# Reading a nanobody interface on a grass Yippee-like protein

The surface this nanobody covers on its target, a Yippee-like protein from the grass family (Poaceae), is mostly loops, with a little helix and strand. Oily side chains sit there among polar and acidic ones. All structures and outcomes here are computed, so experiments could tell a different story.

Target sequence: MGRLFLVTLPPTGDIIYRCKHCDTHLAYATDIISKTFRCKHGKAYLFDNIVNVNVGDKDDRMMTTGLHTVCDIFCVACGSILGWKYLAAFDKSQKYKEGKFILER

Starting nanobody: QVQLVESGGGLVQAGGSLRLSCGASGTIFSIYSYGWYRQASGKQRELVASIDTKGIPAYADSVKGRFTISRDNAKNTVYLQMNSLKPEDTAVYYCKASLVTRRAYLRYWGQGTQVTVSS

Predicted starting complex, target first:
């Protein structure tokens, strides 16, 4: 069993998003691409980059913008579900999401 | 180590266009993702556009359809073509190089270039 490695986001004056359960660093606010996304429970933000997550199994989901392949993402420290990663977007207009992450608010 | 130099800023009338350039040195250009960010007076720095190592762009909602990011690996340069400029686009524009590894999220910033859009 290996030791858990956590990426620390250096203090730079930027706002850092953290896991609400264990305060693990997840993302800089400057990496938000869009704040207009929604999840089942409210608002969700699309991020260019995140750290300290485990990626779950692939799941094909029909969304209002078409078919996507996503993986749920989980905090590496506490296992809390955080949102999802887009792996594939089948509509050409949605390809900008590929490789990007949703964090639920 | 990584050095980024922005150029192409200036004063422009609303509806006009500018092209920003970001020259990168001190590293292997192709392994980094790049982005353009802006900071208006009294506001926080925000993402404008990013481009990954595969050349896939993403845009903030406020600039979609007006701005285009591109990268030229042969010239070690990232561009931001800004069309249909609005006074709200006035800000200092920064280039960023980033690399996410299993142990670190590396970020390198340029010094910024001022863009001023007059009404």
């Amino acid at each position: 069993m290996g030791r858990l490695f956590l990426v620390t986001l250096p203090p730079t004056g930027d706002i850092i998003y953290r896991c609400k359960h264990c305060d693990t660093h997840l993302a800089y606010a400057t990496d938000i691409i869009s704040k207009t996304f929604r999840c089942k429970h409210g608002k969700a933000y699309l991020f260019d980059n995140i750290v300290n997550v485990n990626v779950g199994d692939k799941d094909d989901r029909m969304m209002t913008t078409g078919l996507h392949t996503v993986c749920d993402i989980f905090c590496v420290a506490c296992g809390s579900i955080l949102g999802w990663k887009y792996l594939a977007a089948f509509d050409k207009s949605q390809k900008y999401k590929e490789g990007k992450f949703i964090l639920e608010r | 180590q990584v050095q980024l130099v922005e150029s192409g800023g200036g004063l422009v009338q609303a509806g006009g266009s500018l092209r920003l350039s970001c020259g990168a040195s001190g590293t292997i250009f192709s392994i980094y993702s790049y982005g353009w960010y802006r900071q208006a007076s009294g506001k926080q720095r925000e993402l404008v556009a990013s481009i990954d190592t595969k050349g896939i762009p993403a845009y903030a909602d406020s600039v979609k359809g007006r701005f285009t990011i591109s990268r030229d690996n042969a010239k070690n340069t990232v561009y931001l073509q800004m069309n249909s400029l609005k006074p709200e686009d006035t800000a200092v524009y920064y280039c960023k190089a980033s690399l996410v590894t299993r142990r670190a999220y590396l970020r390198y910033w340029g010094q910024g270039t001022q863009v001023t859009v007059s009404s």

Numbering runs sequentially along each chain rather than following an antibody scheme. Swaps are always in the binder, and each variant is built on and compared with the current lead, initially the starting nanobody.

## The CDR2 and CDR3 loops

Problem: Would you expect Ile56→Gln and Pro57→Leu in CDR2, with Arg103→Lys and Arg107→Ser in CDR3, to loosen this binder's hold?

Solution: No, the predicted hold tightens, and this variant becomes the current lead. Where Ile56 only grazed target Lys95, the amide of Gln56 hydrogen-bonds to the backbone of target Glu98. Leu57 makes no lasting contact, and Lys103 rests on target Phe5 as arginine did.

Ser107 gives up arginine's contacts with target Thr12, Asp14 and Tyr28, but framework Arg45 takes over the Asp14 salt bridge and leans on target Thr30. Binder Tyr37 and Lys96 lose their bonds to target Asp31, and binder Tyr105 loses one to target Asn49. No single swap can claim the gain.

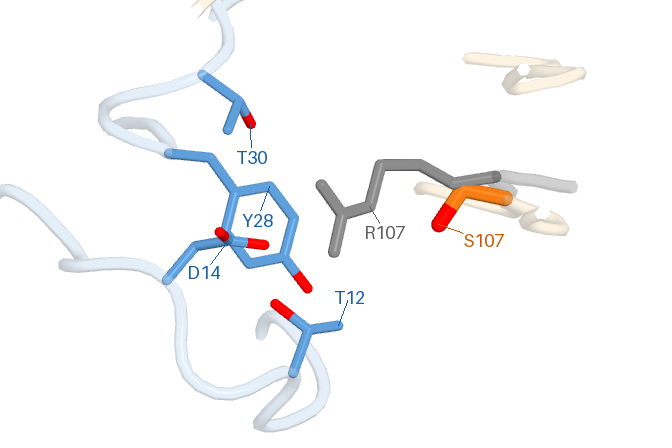
Arg107→Ser near target Thr12, Asp14, Tyr28 and Thr30, with the old side chain gray, the new one orange and target residues blue. Each close-up shows one of several predicted models, with close polar atoms joined by dashes; the description keeps to bonds found in a majority of the models.

Problem: Does combining Ser50→Phe, Gln56→Met, Arg102→Ile and Tyr105→Pro help or hurt?

Solution: It hurts badly in the prediction, leaving no reliable bound arrangement. In the lead, binder Ser50 hydrogen-bonds to target Asp48, while Arg102 only brushes target Val7. Binder Tyr105 lies against target Leu9, Tyr28, Asp31 and Val51 and hydrogen-bonds to Asp31. The new side chains cannot reproduce the hydrogen bonds from positions 50, 56 and 105, a plausible cause.

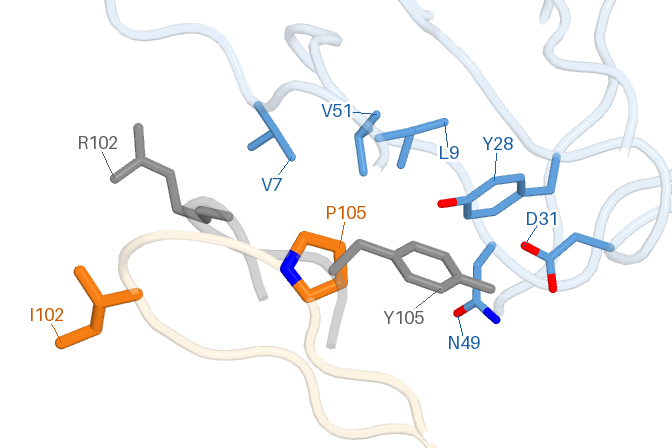
Tyr105→Pro and Arg102→Ile, overlaid on the lead's pose, near target Val7, Leu9, Tyr28 and Asp31.

Problem: Is a variant with Ala58→Val, Lys96→Gln, Lys103→Asn and Tyr105→Phe expected to keep, gain or lose binding?

Solution: It is likely to lose a great deal, and its placement becomes uncertain. In the lead, CDR2's Ala58 sits against target Ile33, and CDR3's Lys96 skims target Thr30 and Asp31. Phenylalanine keeps the ring at 105 without its hydroxyl, but the accompanying swaps obscure whether that matters.

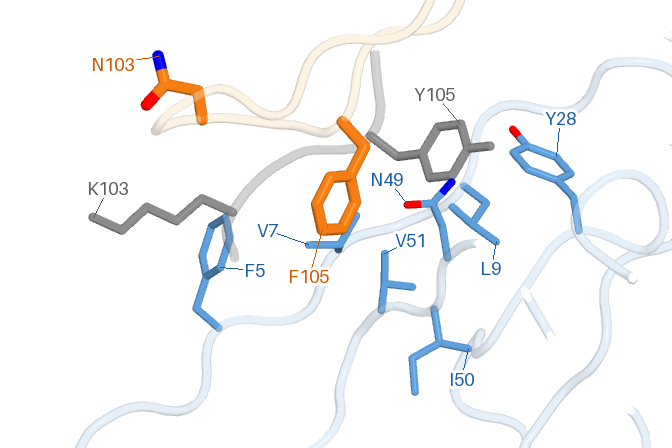
Tyr105→Phe and Lys103→Asn, overlaid on the lead's pose, near target Phe5, Leu9, Tyr28 and Val51.

Problem: Would you expect Ser50→Tyr, Tyr59→Phe, Lys96→Pro and Lys103→Arg to loosen the hold?

Solution: Yes, the predicted hold loosens sharply, with no convincing pose. A bulky ring may not fit where little Ser50 meets target Asp48, and proline removes a charge while constraining the base of CDR3. Binder Tyr59, in CDR2, had only faint contact with target Ile33.

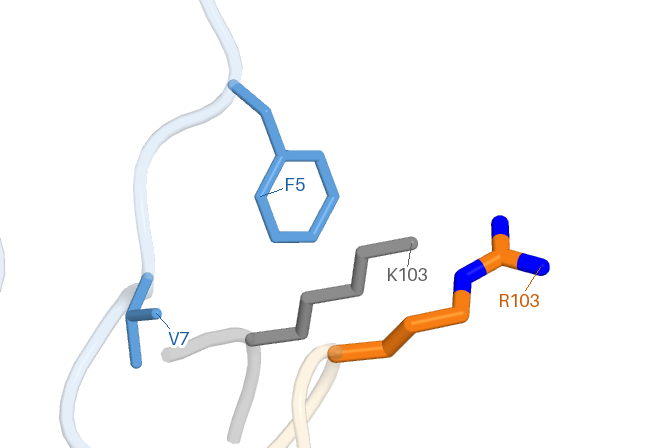
Lys103→Arg, overlaid on the lead's pose, beside target Phe5 and Val7.

## CDR3 and the patch around target Asp31

Problem: Does combining Tyr59→Phe, Lys96→Arg, Lys103→Arg and Tyr105→Val help or hurt?

Solution: It hurts predicted binding heavily, and no dependable complex emerges. Both arginines preserve positive charge, whereas valine removes the ring and hydroxyl at 105. That looks like the harshest change, though this variant cannot isolate it.

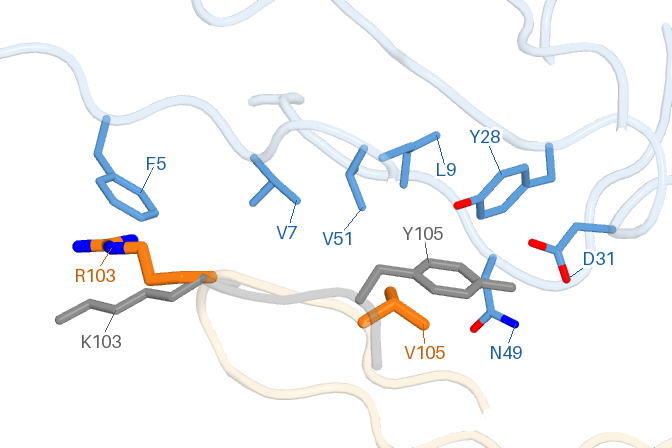
Tyr105→Val and Lys103→Arg, overlaid on the lead's pose, near target Phe5, Leu9, Tyr28 and Asp31.

Problem: Is Tyr105→Ser alone expected to keep, gain or lose binding?

Solution: It is likely to lose much of it, with the docking left unresolved. Serine has a hydroxyl, but is presumably too short to reach target Asp31 or cover target Leu9, Tyr28 and Val51.

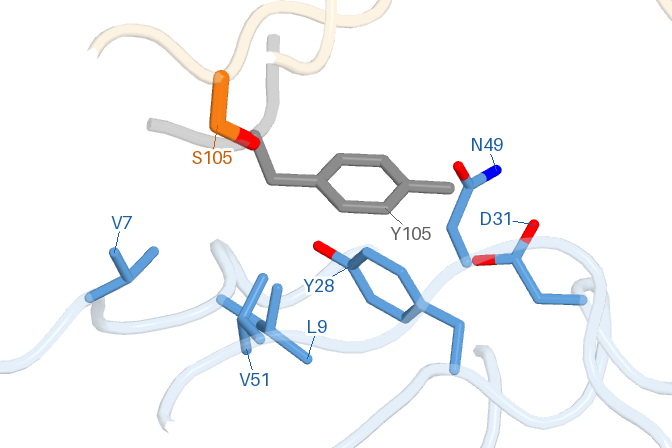
Tyr105→Ser, overlaid on the lead's pose, facing target Leu9, Tyr28, Asp31 and Val51.

Problem: Would you expect Gln56→Ile, Ala58→Thr, Lys103→Arg and Ala104→Thr to loosen the hold?

Solution: Yes, the predicted hold is much looser. Ile56 merely grazes target Lys95 and Glu98, losing glutamine's hydrogen bond. Thr58 still meets target Ile33, Arg103 still meets target Phe5, and Thr104 stays marginal at target Val7. Binder Lys96 regains its salt bridge to target Asp31, which evidently does not compensate.

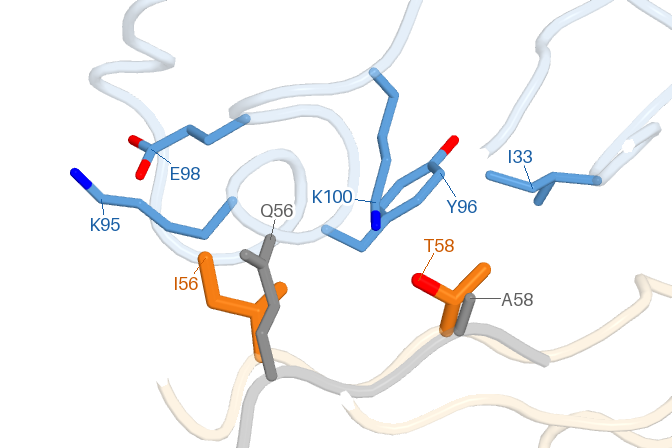
Ala58→Thr and Gln56→Ile near target Ile33, Lys95, Tyr96 and Glu98.

Problem: Does Tyr105→Val on its own help or hurt?

Solution: It hurts severely in the prediction, which offers no trustworthy pose. This swap is therefore enough to account for the earlier variant containing it. Valine is oily, but probably too small for this patch, and it cannot bond to target Asp31.

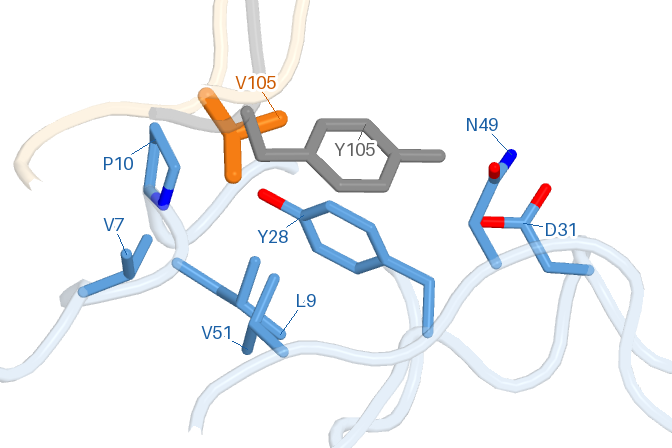
Tyr105→Val near target Leu9, Pro10, Tyr28, Asp31 and Val51.

Problem: Is Lys96→His expected to keep, gain or lose binding?

Solution: A large loss is likely, with no settled binding position. Lysine's faint contact with target Thr30 and Asp31 does not explain so much. Its long, charged side chain may complement the nearby acid or support CDR3's shape in ways that mostly neutral histidine cannot.

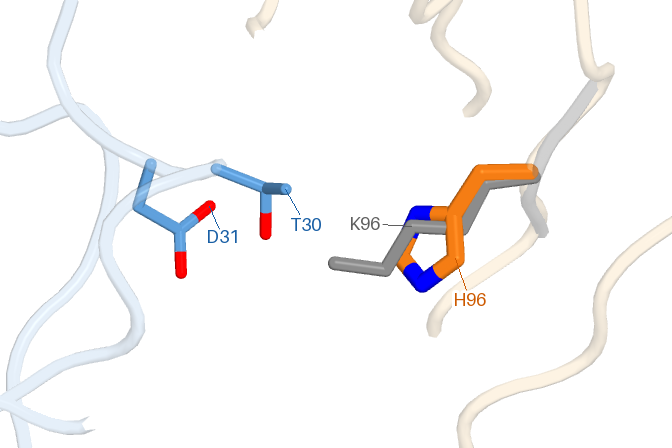
Lys96→His, overlaid on the lead's pose, beside target Thr30 and Asp31.

Problem: Would you expect Tyr105→His to loosen the hold?

Solution: Yes, the modelled hold weakens greatly and the pose becomes doubtful. Histidine is aromatic and can hydrogen-bond, but it is smaller and more polar. The site seems to need tyrosine's reach and broad ring together.

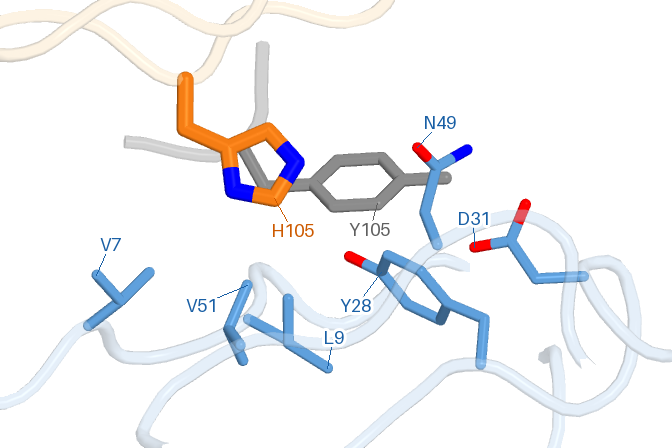
Tyr105→His, overlaid on the lead's pose, among target Leu9, Tyr28, Asp31 and Val51.

Problem: Does combining Leu99→Arg, Val100→Ile, Lys103→Arg and Leu106→Gln in CDR3 help or hurt?

Solution: Neither: predicted binding is about level, and the lead stays. Binder positions 99 and 106 make no lasting contact before or after, which may explain their tolerance. Ile100 touches target Val51 where valine touched Asn49, and Arg103 stays on target Phe5.

Binder Tyr105 loses its hydrogen bond to target Asp31 and its contact with Val51, but picks up Pro10, while binder Asp61 settles against target Ser34. That hydrogen bond thus looks dispensable here.

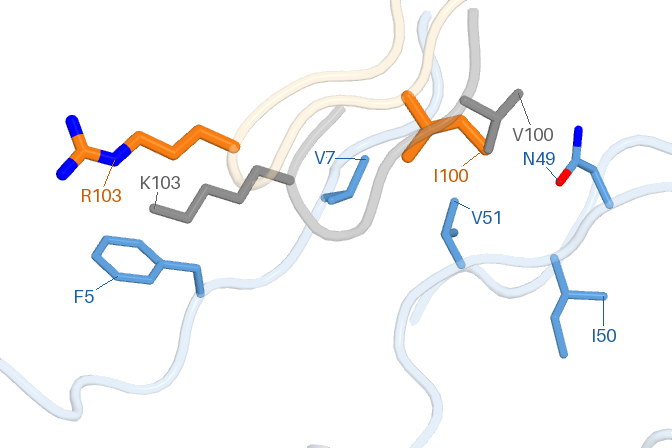
Val100→Ile and Lys103→Arg near target Phe5, Val7, Asn49 and Val51.

## Around target Ile33, and across to CDR3

Problem: Is Tyr59→Met expected to keep, gain or lose binding?

Solution: It is likely to gain binding, and this variant becomes the current lead. Flexible methionine only brushes target Ile33, just as the tyrosine did, so the contacts do not explain the gain.

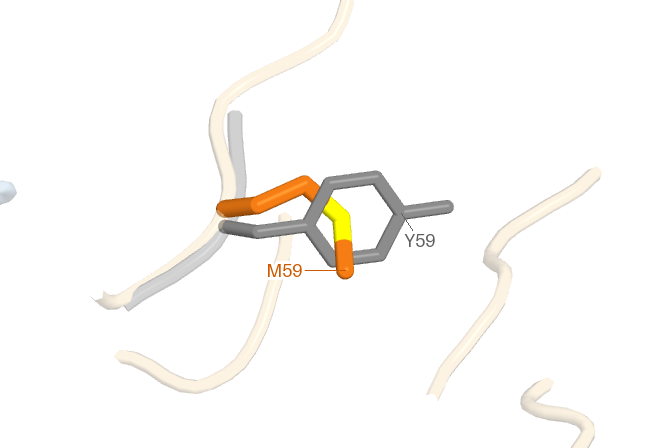
Tyr59→Met, with no target residue close enough to be drawn.

Problem: Would you expect Ala58→Met to loosen the hold?

Solution: Yes, the predicted hold loosens a lot. Methionine keeps alanine's contact with target Ile33 and adds target Tyr96, while binder Lys96 and Tyr105 gain contacts with target Asp31. However, binder Ser50, Gln56 and Asp61 lose their hydrogen bonds to target Asp48, Glu98 and Ser34, respectively. The extra bulk probably shifts this side of the interface out of register.

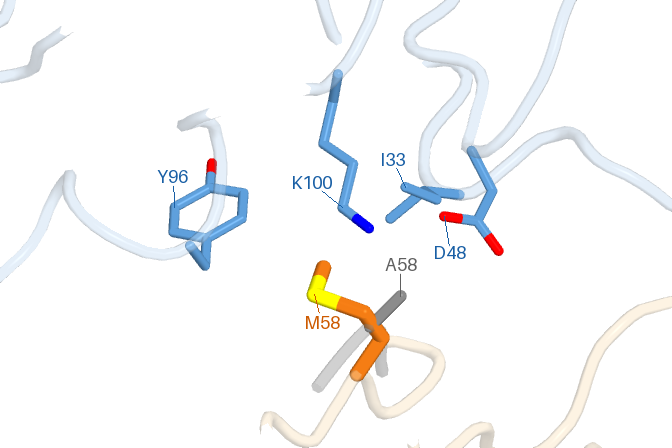
Ala58→Met near target Ile33, Asp48, Tyr96 and Lys100.

Problem: Does combining Ala58→Leu, Lys96→Ser, Arg102→Gln and Lys103→Asp help or hurt?

Solution: It hurts greatly in the prediction, with no credible docking. Leucine adds bulk beside target Ile33, three positive charges disappear, and a short acid replaces the long chain lying on target Phe5. Any of these could contribute.

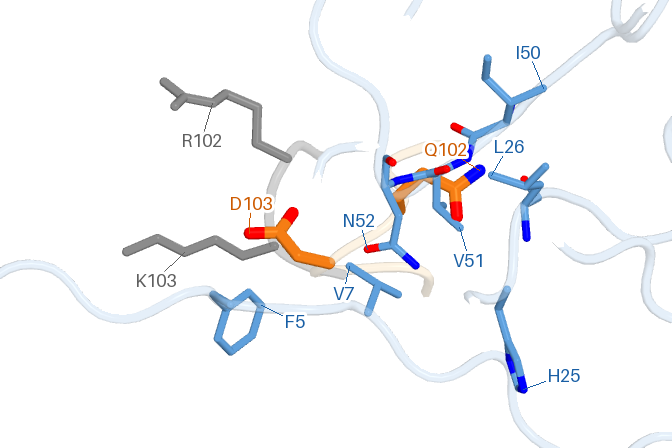
Lys103→Asp and Arg102→Gln, overlaid on the lead's pose, near target Phe5, Val7, Ile50 and Val51.

Problem: Is Lys96→Asn expected to keep, gain or lose binding?

Solution: It is likely to lose heavily, leaving the complex ill-defined. Like histidine, asparagine lacks lysine's length and dependable charge near target Asp31, again suggesting a role beyond direct contact.

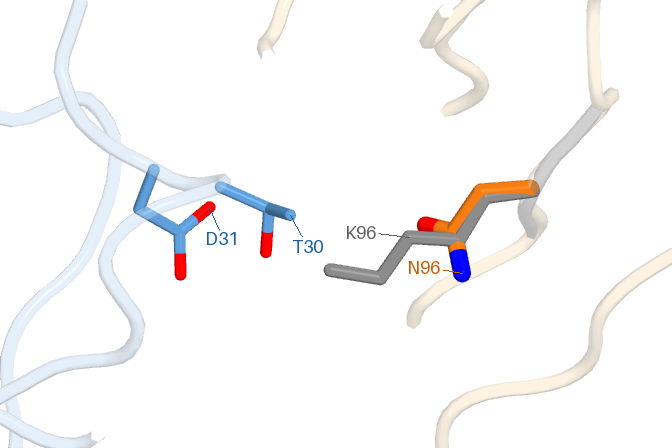
Lys96→Asn, overlaid on the lead's pose, beside target Thr30 and Asp31.

Problem: Would you expect Gln56→Ile, Ala58→Val, Arg102→Ser and Lys103→Arg to loosen the hold?

Solution: Yes, the predicted hold loosens. Ile56 forfeits the bond to target Glu98, while Val58, Ser102 and Arg103 keep their predecessors' contacts with target Ile33, Val7 and Phe5. The salt bridge from binder Lys96 to target Asp31 returns, again without a net gain. The lost bond and added bulk at 58 are both plausible causes.

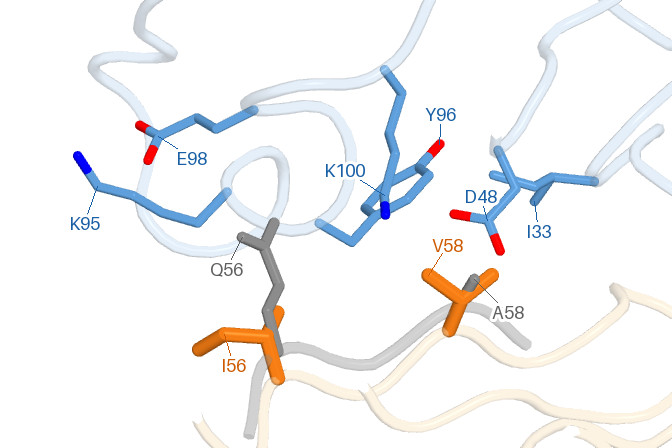
Ala58→Val and Gln56→Ile near target Ile33, Asp48, Lys95 and Glu98.

## The whole interface

The best design overall carries Ile56→Gln, Pro57→Leu, Tyr59→Met, Arg103→Lys and Arg107→Ser. It has a confidently modelled interface and is predicted to bind far better than the start.

Final nanobody: QVQLVESGGGLVQAGGSLRLSCGASGTIFSIYSYGWYRQASGKQRELVASIDTKGQLAMADSVKGRFTISRDNAKNTVYLQMNSLKPEDTAVYYCKASLVTRKAYLSYWGQGTQVTVSS

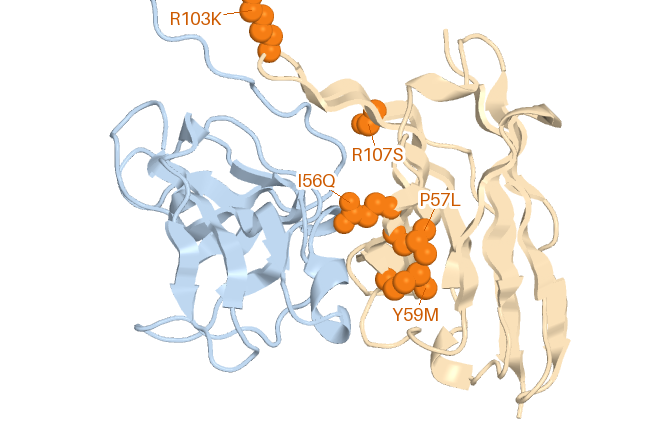
The final complex, with the target pale blue, the binder pale orange and side chains that differ from the start as orange spheres.

For this target, the predictions favor tyrosine at binder position 105, spanning target Leu9, Tyr28 and Val51, and lysine at 96 near target Asp31. In CDR2 they favor small alanine at 58 against target Ile33 and methionine at 59. Ser50 and Gln56 supply hydrogen bonds to target Asp48 and the Glu98 backbone, though neither is tested alone. A long lysine or arginine suits position 103 over target Phe5.

The framework contributes too: Tyr37, Gln44 and Leu47 rest on target Thr30, Ile15 and Ile33, while Arg45 and Asp61 bond to target Asp14 and Ser34.

The predictions argue against shrinking Tyr105, replacing Lys96 with shorter neutral residues, or enlarging Ala58, even when the bigger side chain gains a contact.